Mutating a nanobody against a host attachment protein

The target is a host attachment protein from Pseudomonadota, or possibly one domain of it. Its binding site combines a hydrophobic N-terminal helix with nearby loops, a strand, another helix and the C-terminal tail.

Target sequence: MDIWTILIDWIQEVIMNIWIVVADSAKARVLSAEKPAGPLSEVASLEHPESRLRENELTSDQPGRAFDSGGQGRHAMGTAVEPKQHEVIKFAKEVADYLEAGRNARSFGKLYVIAAPGFLGHLRAHCPAPLTNSIADSINKNLVDRDIEEIRTHLPEFL

Starting nanobody: EVQLVESGGRLVRTGGSLRLSCAASGRTSRIYIMGWFRQAPGKEREVVAAISWGSGSTWHADFVKGRFTISRDNAKNTVYLQMNSLKPEDTAVYYCAALVRNYYTGELTDYWGQGTQVTVSS

Here is the predicted structure of the unmutated complex.
Amino acid sequence: MDIWTILIDWIQEVIMNIWIVVADSAKARVLSAEKPAGPLSEVASLEHPESRLRENELTSDQPGRAFDSGGQGRHAMGTAVEPKQHEVIKFAKEVADYLEAGRNARSFGKLYVIAAPGFLGHLRAHCPAPLTNSIADSINKNLVDRDIEEIRTHLPEFL
Amino acid sequence: EVQLVESGGRLVRTGGSLRLSCAASGRTSRIYIMGWFRQAPGKEREVVAAISWGSGSTWHADFVKGRFTISRDNAKNTVYLQMNSLKPEDTAVYYCAALVRNYYTGELTDYWGQGTQVTVSS
């Protein structure tokens, strides 16, 4: 008799759906596989386009900034312009919170992370220990704009 | 392949505490479940506790609930068994095991450590 058999119901409970998050600093796609060798489907998309704005785009796009261009850049530069890094960190927390909510809801038992190199570190920094324990592997690639079939080729044949 | 190395087994008095460690190496990304098992002389090997590699969910046998706690350190690929309120009947060789999915066939295969002796004296 297989010595693992006493755990069979528990094993089946914890080997649930597999999630794959594909992210960069401004966009994250949450994909799911129901079977380890199965296809992926998209279950959520998160966006934070503020992470891609340049400082001049922030100043040129705001009516108050156009009005202020004749005055001084000093008052807007020092306090009104947060570092772009702050927006990236904010998005990383939002993505981590979404994934942790999914873990608490038992929407997945295993997680793969595919993230742009600059974003992967920020994302993992906001993952609490239970979520980190669900991560089977992390891949340093920006695939957020690729189709699902191409994304699947970057993952193991059996998830 | 996955390789498992246990440590921490020793002689302790009844009521004492002990922490076992199991370090995993090799193709650890395919581990689904890790567990602690024990075998006393003349008895069948039995499951003590298990932890899901993904979710961190734990399972404990009824005979150790409230006394033993399985945990993991994901960064070190290490699983622990904290053993409190030890009894003479806990005396056994303790084995670490991992349940791994074969990358090509999808079949589950287990890998085992060499075992570490725990002896609880009255």
């Amino acid at each position: 008799m297989d010595i693992w058999t006493i755990l069979i119901d528990w094993i089946q409970e914890v080997i649930m759906n597999i999630w794959i998050v594909v992210a960069d600093s401004a966009k994250a796609r949450v994909l799911s596989a129901e079977k380890p060798a199965g296809p992926l489907s998209e279950v959520a998309s998160l966006e934070h386009p503020e992470s891609r704005l340049r400082e001049n785009e922030l100043t040129s796009d705001q009516p108050g900034r156009a009005f202020d261009s004749g005055g001084q850049g000093r008052h807007a530069m020092g306090t009104a312009v947060e570092p772009k890094q702050h927006e990236v960190i904010k998005f990383a927390k939002e993505v981590a919170d979404y994934l942790e909510a999914g873990r608490n809801a038992r929407s997945f038992g295993k997680l793969y992370v595919i993230a742009a190199p600059g974003f992967l570190g920020h994302l993992r920094a906001h993952c609490p220990a239970p979520l980190t324990n669900s991560i089977a592997d992390s891949i340093n690639k920006n695939l957020v704009d690729r189709d699902i079939e191409e994304i699947r080729t970057h993952l193991p044949e059996f998830l | 392949e996955v390789q498992l190395v246990e440590s921490g087994g020793r002689l302790v008095r009844t009521g004492g505490s002990l922490r076992l460690s199991c370090a995993a190496s090799g193709r650890t990304s395919r581990i689904y479940i890790m567990g602690w098992f024990r075998q006393a002389p003349g008895k069948e090997r039995e499951v003590v506790a298990a932890i899901s590699w993904g979710s961190g969910s734990t399972w404990h046998a009824d005979f150790v609930k409230g006394r033993f706690t399985i945990s993991r350190d994901n960064a070190k690929n290490t699983v622990y068994l904290q053993m409190n309120s030890l009894k003479p009947e806990d005396t056994a060789v303790y084995y670490c095991a991992a349940l791994v999915r074969n990358y090509y066939t999808g079949e589950l295969t287990d890998y085992w450590g060499q075992g570490t002796q725990v002896t609880v004296s009255s």

Every structure and outcome here is a computed prediction, untested by experiment.

At the start, the nanobody's framework and all three binding loops (CDR1, CDR2 and CDR3) gather around target I3, W4, L7 and W10. CDR2 also hydrogen bonds to target G109 and S134, while CDR3 reaches the tail. Each variant is made from the parent, the best design so far, and compared with it. Mutations are always in the binder.

What does I33R+Y104F do?

Prediction: It ranks worse and is dropped. CDR1's I33 rests on target W4, W10 and I11, a greasy patch that probably suits a charged arginine poorly. However, the variant has no reliable pose, and Y104F in CDR3 may share the blame.

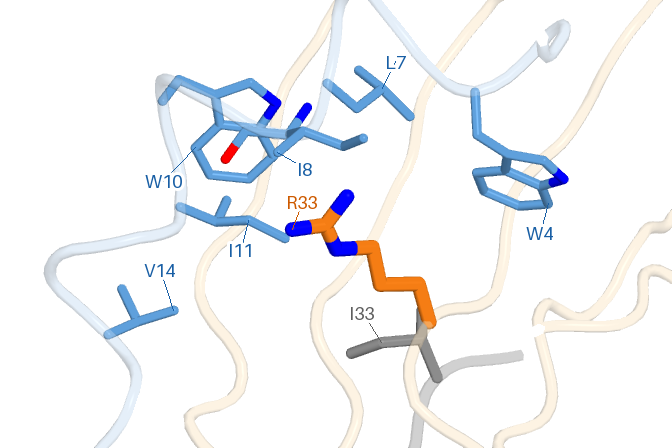
I33R near target W4, W10 and I11, with the old side chain gray, the new one orange and target residues blue. In every panel, a dashed line is a polar contact in that particular model; the text goes by what most predictions agree on, which may be fewer bonds.

What about Y104L alone?

Prediction: It ranks about the same, so the parent stays. Binder Y104 only grazes target E157 and F158, which may be why its ring seems dispensable. Where the leucine sits is uncertain.

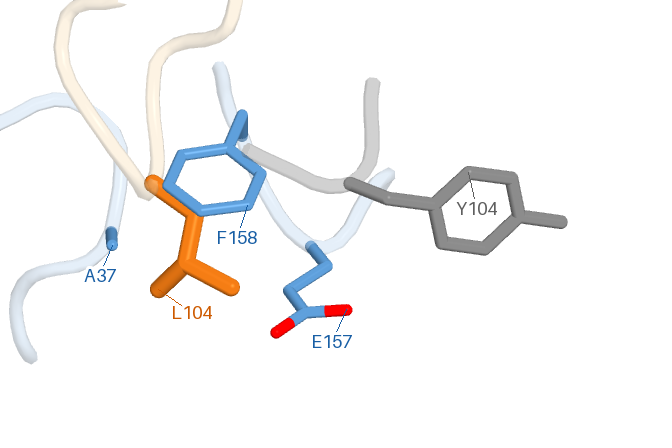
Y104L overlaid on the parent's pose, near target E157 and F158.

How does S57D+Y104P fare?

Prediction: The pair makes little difference and is not kept. The pose shifts: CDR2's D57 packs against target W10, which serine only brushed, while P104 leaves the tail for target Y98 and A101 and hydrogen bonds through its backbone to target S107. These new contacts bring no evident advantage.

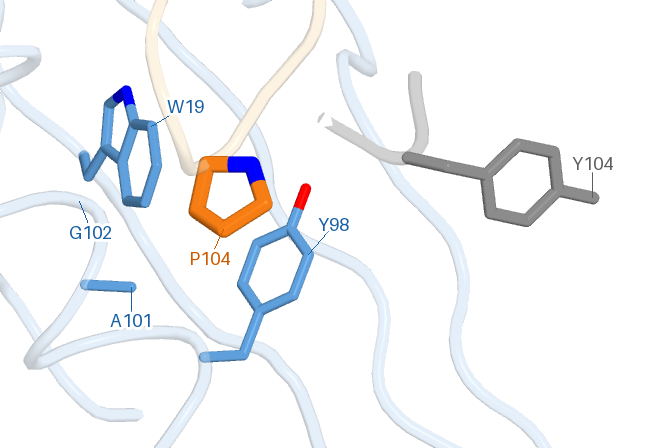
Y104P near target Y98 and A101, with the parent overlaid on the new pose.

What comes of W53L+G106E?

Prediction: It is predicted to be harmless but no improvement, leaving the parent in place. Binder W53 and G106 only skim target N133 and F158, respectively, so there may be little to lose. Neither replacement can be placed with confidence.

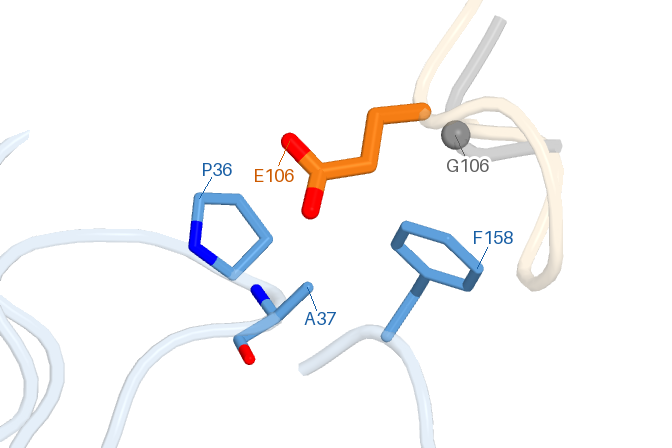
G106E overlaid on the parent's pose, near target P36, A37 and F158.

How does Y103R compare?

Prediction: It ranks level with the parent, which stays. CDR3's Y103 lies against target P156. Arginine's long side chain might substitute, but the pose is too uncertain to tell.

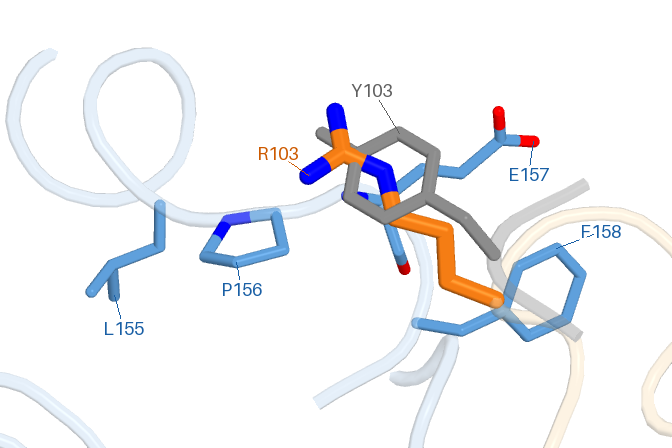
Y103R overlaid on the parent's pose, near target P156 and F158.

And Y104R?

Prediction: Little change is expected, and the parent is retained. Binder Y104 sits at the edge of acidic target E157, yet a positive charge brings no apparent benefit. Without a dependable pose, no salt bridge can be assumed.

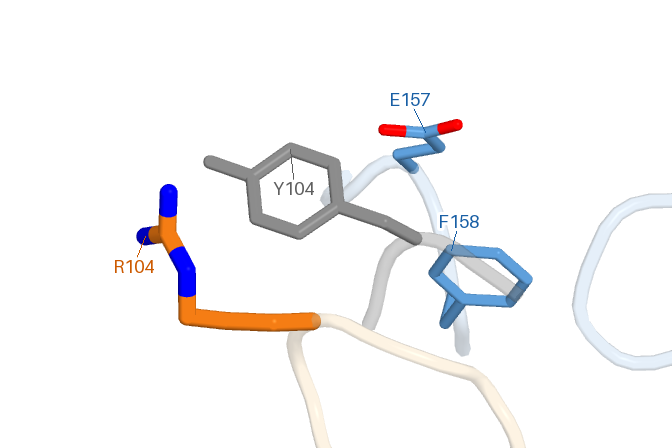
Y104R near target E157 and F158.

What happens with G54S+S55D?

Prediction: The ranking hardly moves, and the pair is set aside. In the parent, binder G54 and S55 hydrogen bond to target S134 and G109, respectively. They use backbone atoms, which other residues could also supply, though the variant's contacts are unresolved.

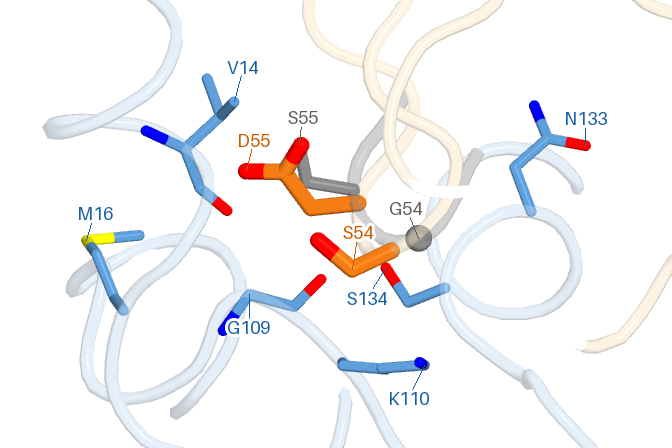
G54S+S55D overlaid on the parent's pose, near target G109 and S134.

What does G54Y+Y103P do?

Prediction: It is expected to help and becomes the parent. Where glycine offered a backbone hydrogen bond, Y54 lays a ring against target K110, S134 and A136. P103 keeps the contact with target P156 and adds a hydrogen bond between its backbone and that of target F158, perhaps because proline steadies CDR3. Either mutation, or both, could supply the gain.

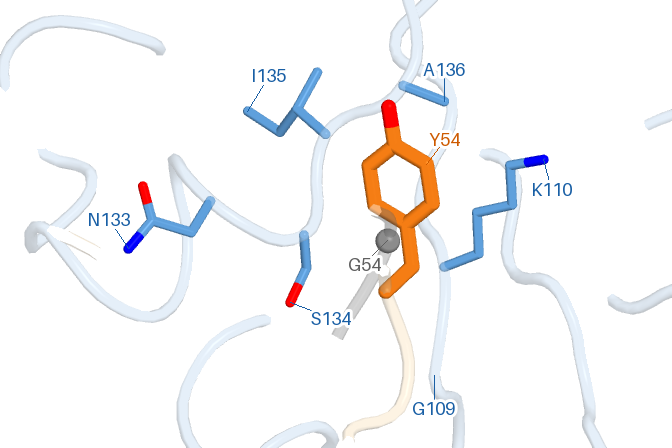
G54Y near target K110, S134 and A136.

How does Y54M+P103Y fare?

Prediction: This variant ranks worse and is dropped. M54 touches target I18 and K110 but gives up S134 and A136. The restored Y103 meets target P156 and L159 without the backbone bond to F158. Either loss might explain the decline.

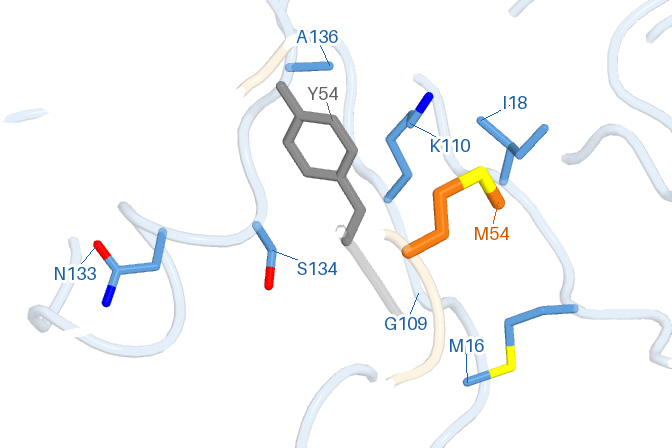
Y54M near target I18, K110, S134 and A136.

What is the effect of S52K?

Prediction: It is expected to hurt, so the parent stays. Binder S52 lightly contacts target W10, I11 and M16. Lysine presses against target W10 and I11 and hydrogen bonds to the backbone of W10 and E13. Meanwhile, binder I33 and A50 trade target L7 for W10, and binder W59 loses target I6. The long side chain may disturb the fit along the helix.

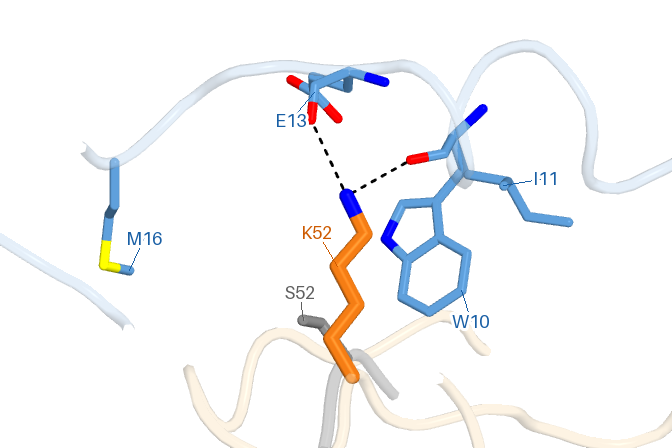
S52K near target W10, I11 and E13.

What about G35Y+W59I?

Prediction: The pair is predicted to be harmful and is discarded. Y35 reaches target L7, where glycine had no steady contact. I59 keeps target L7 and W10 but loses I6, which the broader tryptophan covered. The pose shifts, and binder I33 loses target W4 and L7. Crowding at one position or reduced coverage at the other could be responsible.

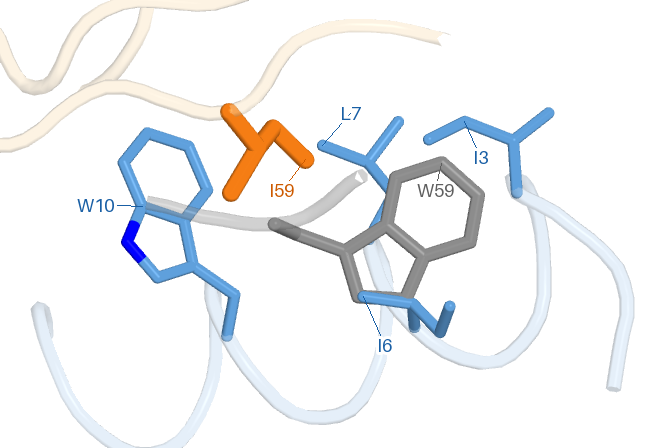
W59I near target I6, L7 and W10.

How does S52A+S55G compare?

Prediction: It ranks better, and both mutations carry forward. A52, like serine, only grazes target W10. G55 gives up packing against target M16 and G109 but retains the backbone bond to G109, while binder A50 gains target W10. Smaller residues may let CDR2 settle more comfortably, though their separate contributions are unknown.

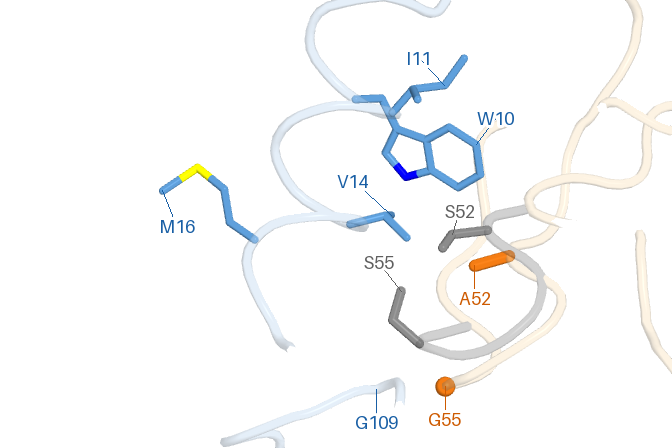
S52A+S55G near target W10, M16 and G109.

What comes of G106Y?

Prediction: It ranks far worse and is rejected. Glycine only brushes target F158, whereas tyrosine leans on target P36, and binder P103 loses its backbone bond to target F158. Since glutamate was tolerated here in an earlier pair, the trouble may be the bulky ring displacing CDR3 in this parent.

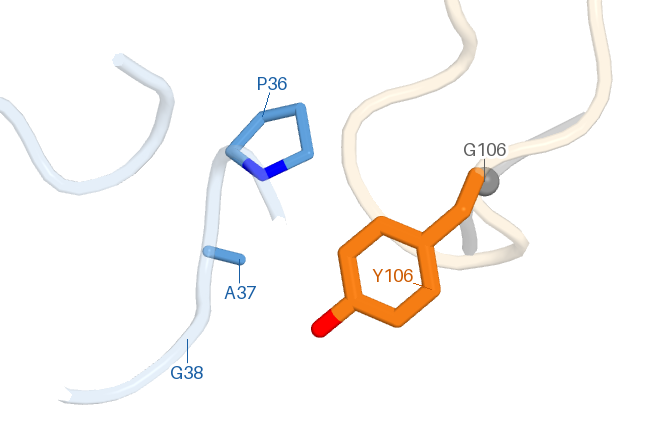
G106Y near target P36, A37 and G38, with the parent overlaid on the new pose.

What happens with Y54S?

Prediction: It is expected to hurt badly, and tyrosine stays. Packing against target K110, S134 and A136 disappears, leaving a faint contact with target G109. This single mutation isolates the value of Y54 and suggests that serine is too small to cover the patch.

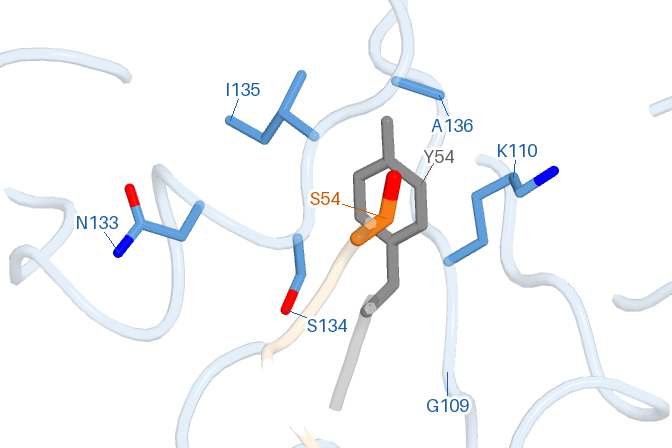
Y54S near target G109, K110, S134 and A136.

How does G55L fare?

Prediction: Leucine ranks worse and is not kept. It finds hydrophobic partners in target V14 and M16 but loses glycine's backbone bond to target G109. The extra packing apparently fails to repay the change in how CDR2 sits.

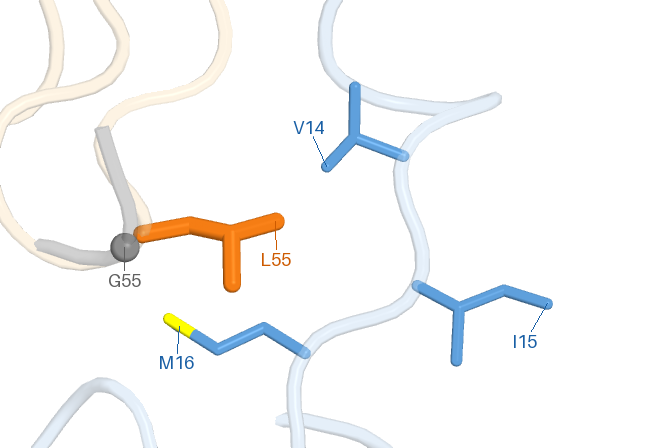
G55L near target V14 and M16, with the parent overlaid on the new pose.

What does Y54E do?

Prediction: It is predicted to be very harmful, so the parent stands. Glutamate forms a salt bridge with target K110 but abandons S134 and A136, and binder P103 loses its bond to target F158. Charge pairing seems a poor substitute for the ring's broad contact.

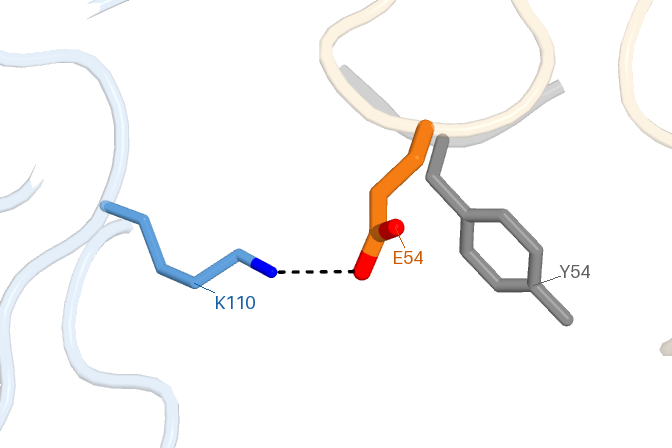
Y54E near target K110, with the parent overlaid on the new pose.

What about L99S+L108Y?

Prediction: This CDR3 pair ranks far worse and is dropped. Positions 99 and 108 still touch target W4 and M1, respectively, but serine offers tryptophan much less hydrophobic surface. Binder R45 loses target I3, binder V47 and A50 lose target L7, and binder R101 approaches the likewise positive target K110. Looser packing and repulsion may both contribute, and neither mutation can be blamed alone.

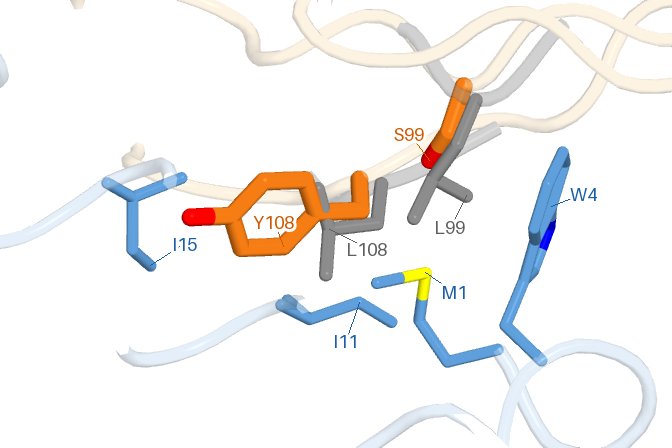
L99S+L108Y near target M1 and W4.

What is the effect of A98V?

Prediction: It is predicted to be helpful and is kept. Alanine and valine both barely reach target W4, so direct contact does not explain the gain. Elsewhere, binder I33 gains target L7, binder Y54 gains target M16, and the backbone of binder N74 bonds to target N133, while binder A50 loses target W10. Valine may act indirectly by adjusting the base of CDR3.

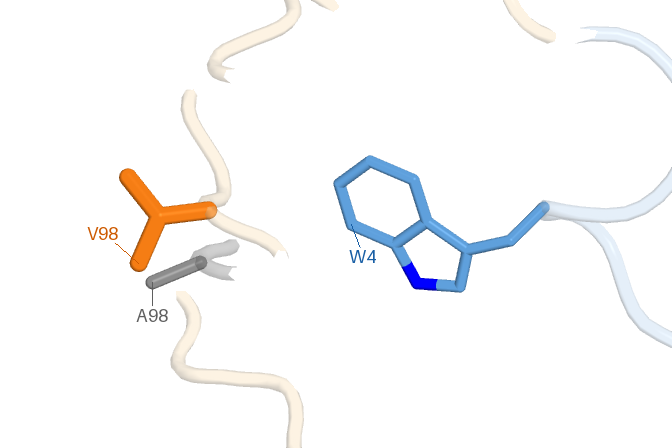
A98V near target W4.

The best design overall carries S52A+G54Y+S55G+A98V+Y103P. It ranks far better than the start, and its interface is predicted with confidence.

Final nanobody: EVQLVESGGRLVRTGGSLRLSCAASGRTSRIYIMGWFRQAPGKEREVVAAIAWYGGSTWHADFVKGRFTISRDNAKNTVYLQMNSLKPEDTAVYYCAVLVRNPYTGELTDYWGQGTQVTVSS

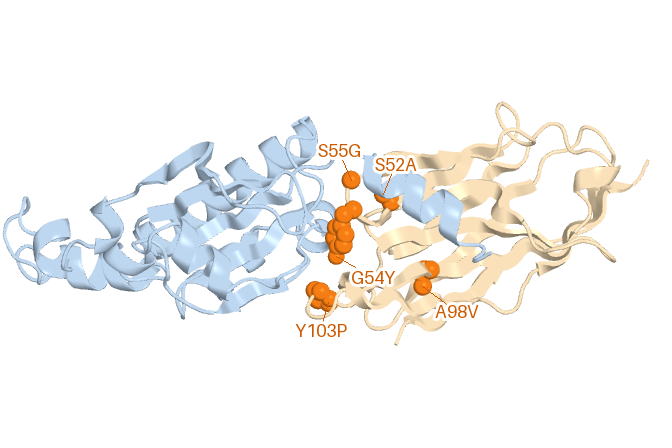
The final complex, with the target pale blue, the binder pale orange and side chains that differ from the start as orange spheres.

The predictions favor a broad hydrophobic surface around target I3, W4, L7, W10 and I11. Binder I33, F37, V47, W59, L99 and W112 supply much of it, and binder D110 adds a hydrogen bond to target W4. In CDR2, they favor tyrosine at 54, spread across target M16, K110, S134 and A136, with small residues at binder positions 52 and 55. In CDR3, they favor valine at 98 and a loop shape that bonds to the backbone of target F158, as seen with proline at 103. Binder position 104 appears tolerant, at least in the starting design.

The predictions argue against small or acidic replacements for binder Y54, long side chains at 52 or 55, and a bulky ring at 106. Less certainly, because the evidence comes from pairs, they discourage polar or charged residues at 33 and 99. On this target, a new contact or salt bridge often ranks worse when it comes at the cost of existing packing or a backbone hydrogen bond.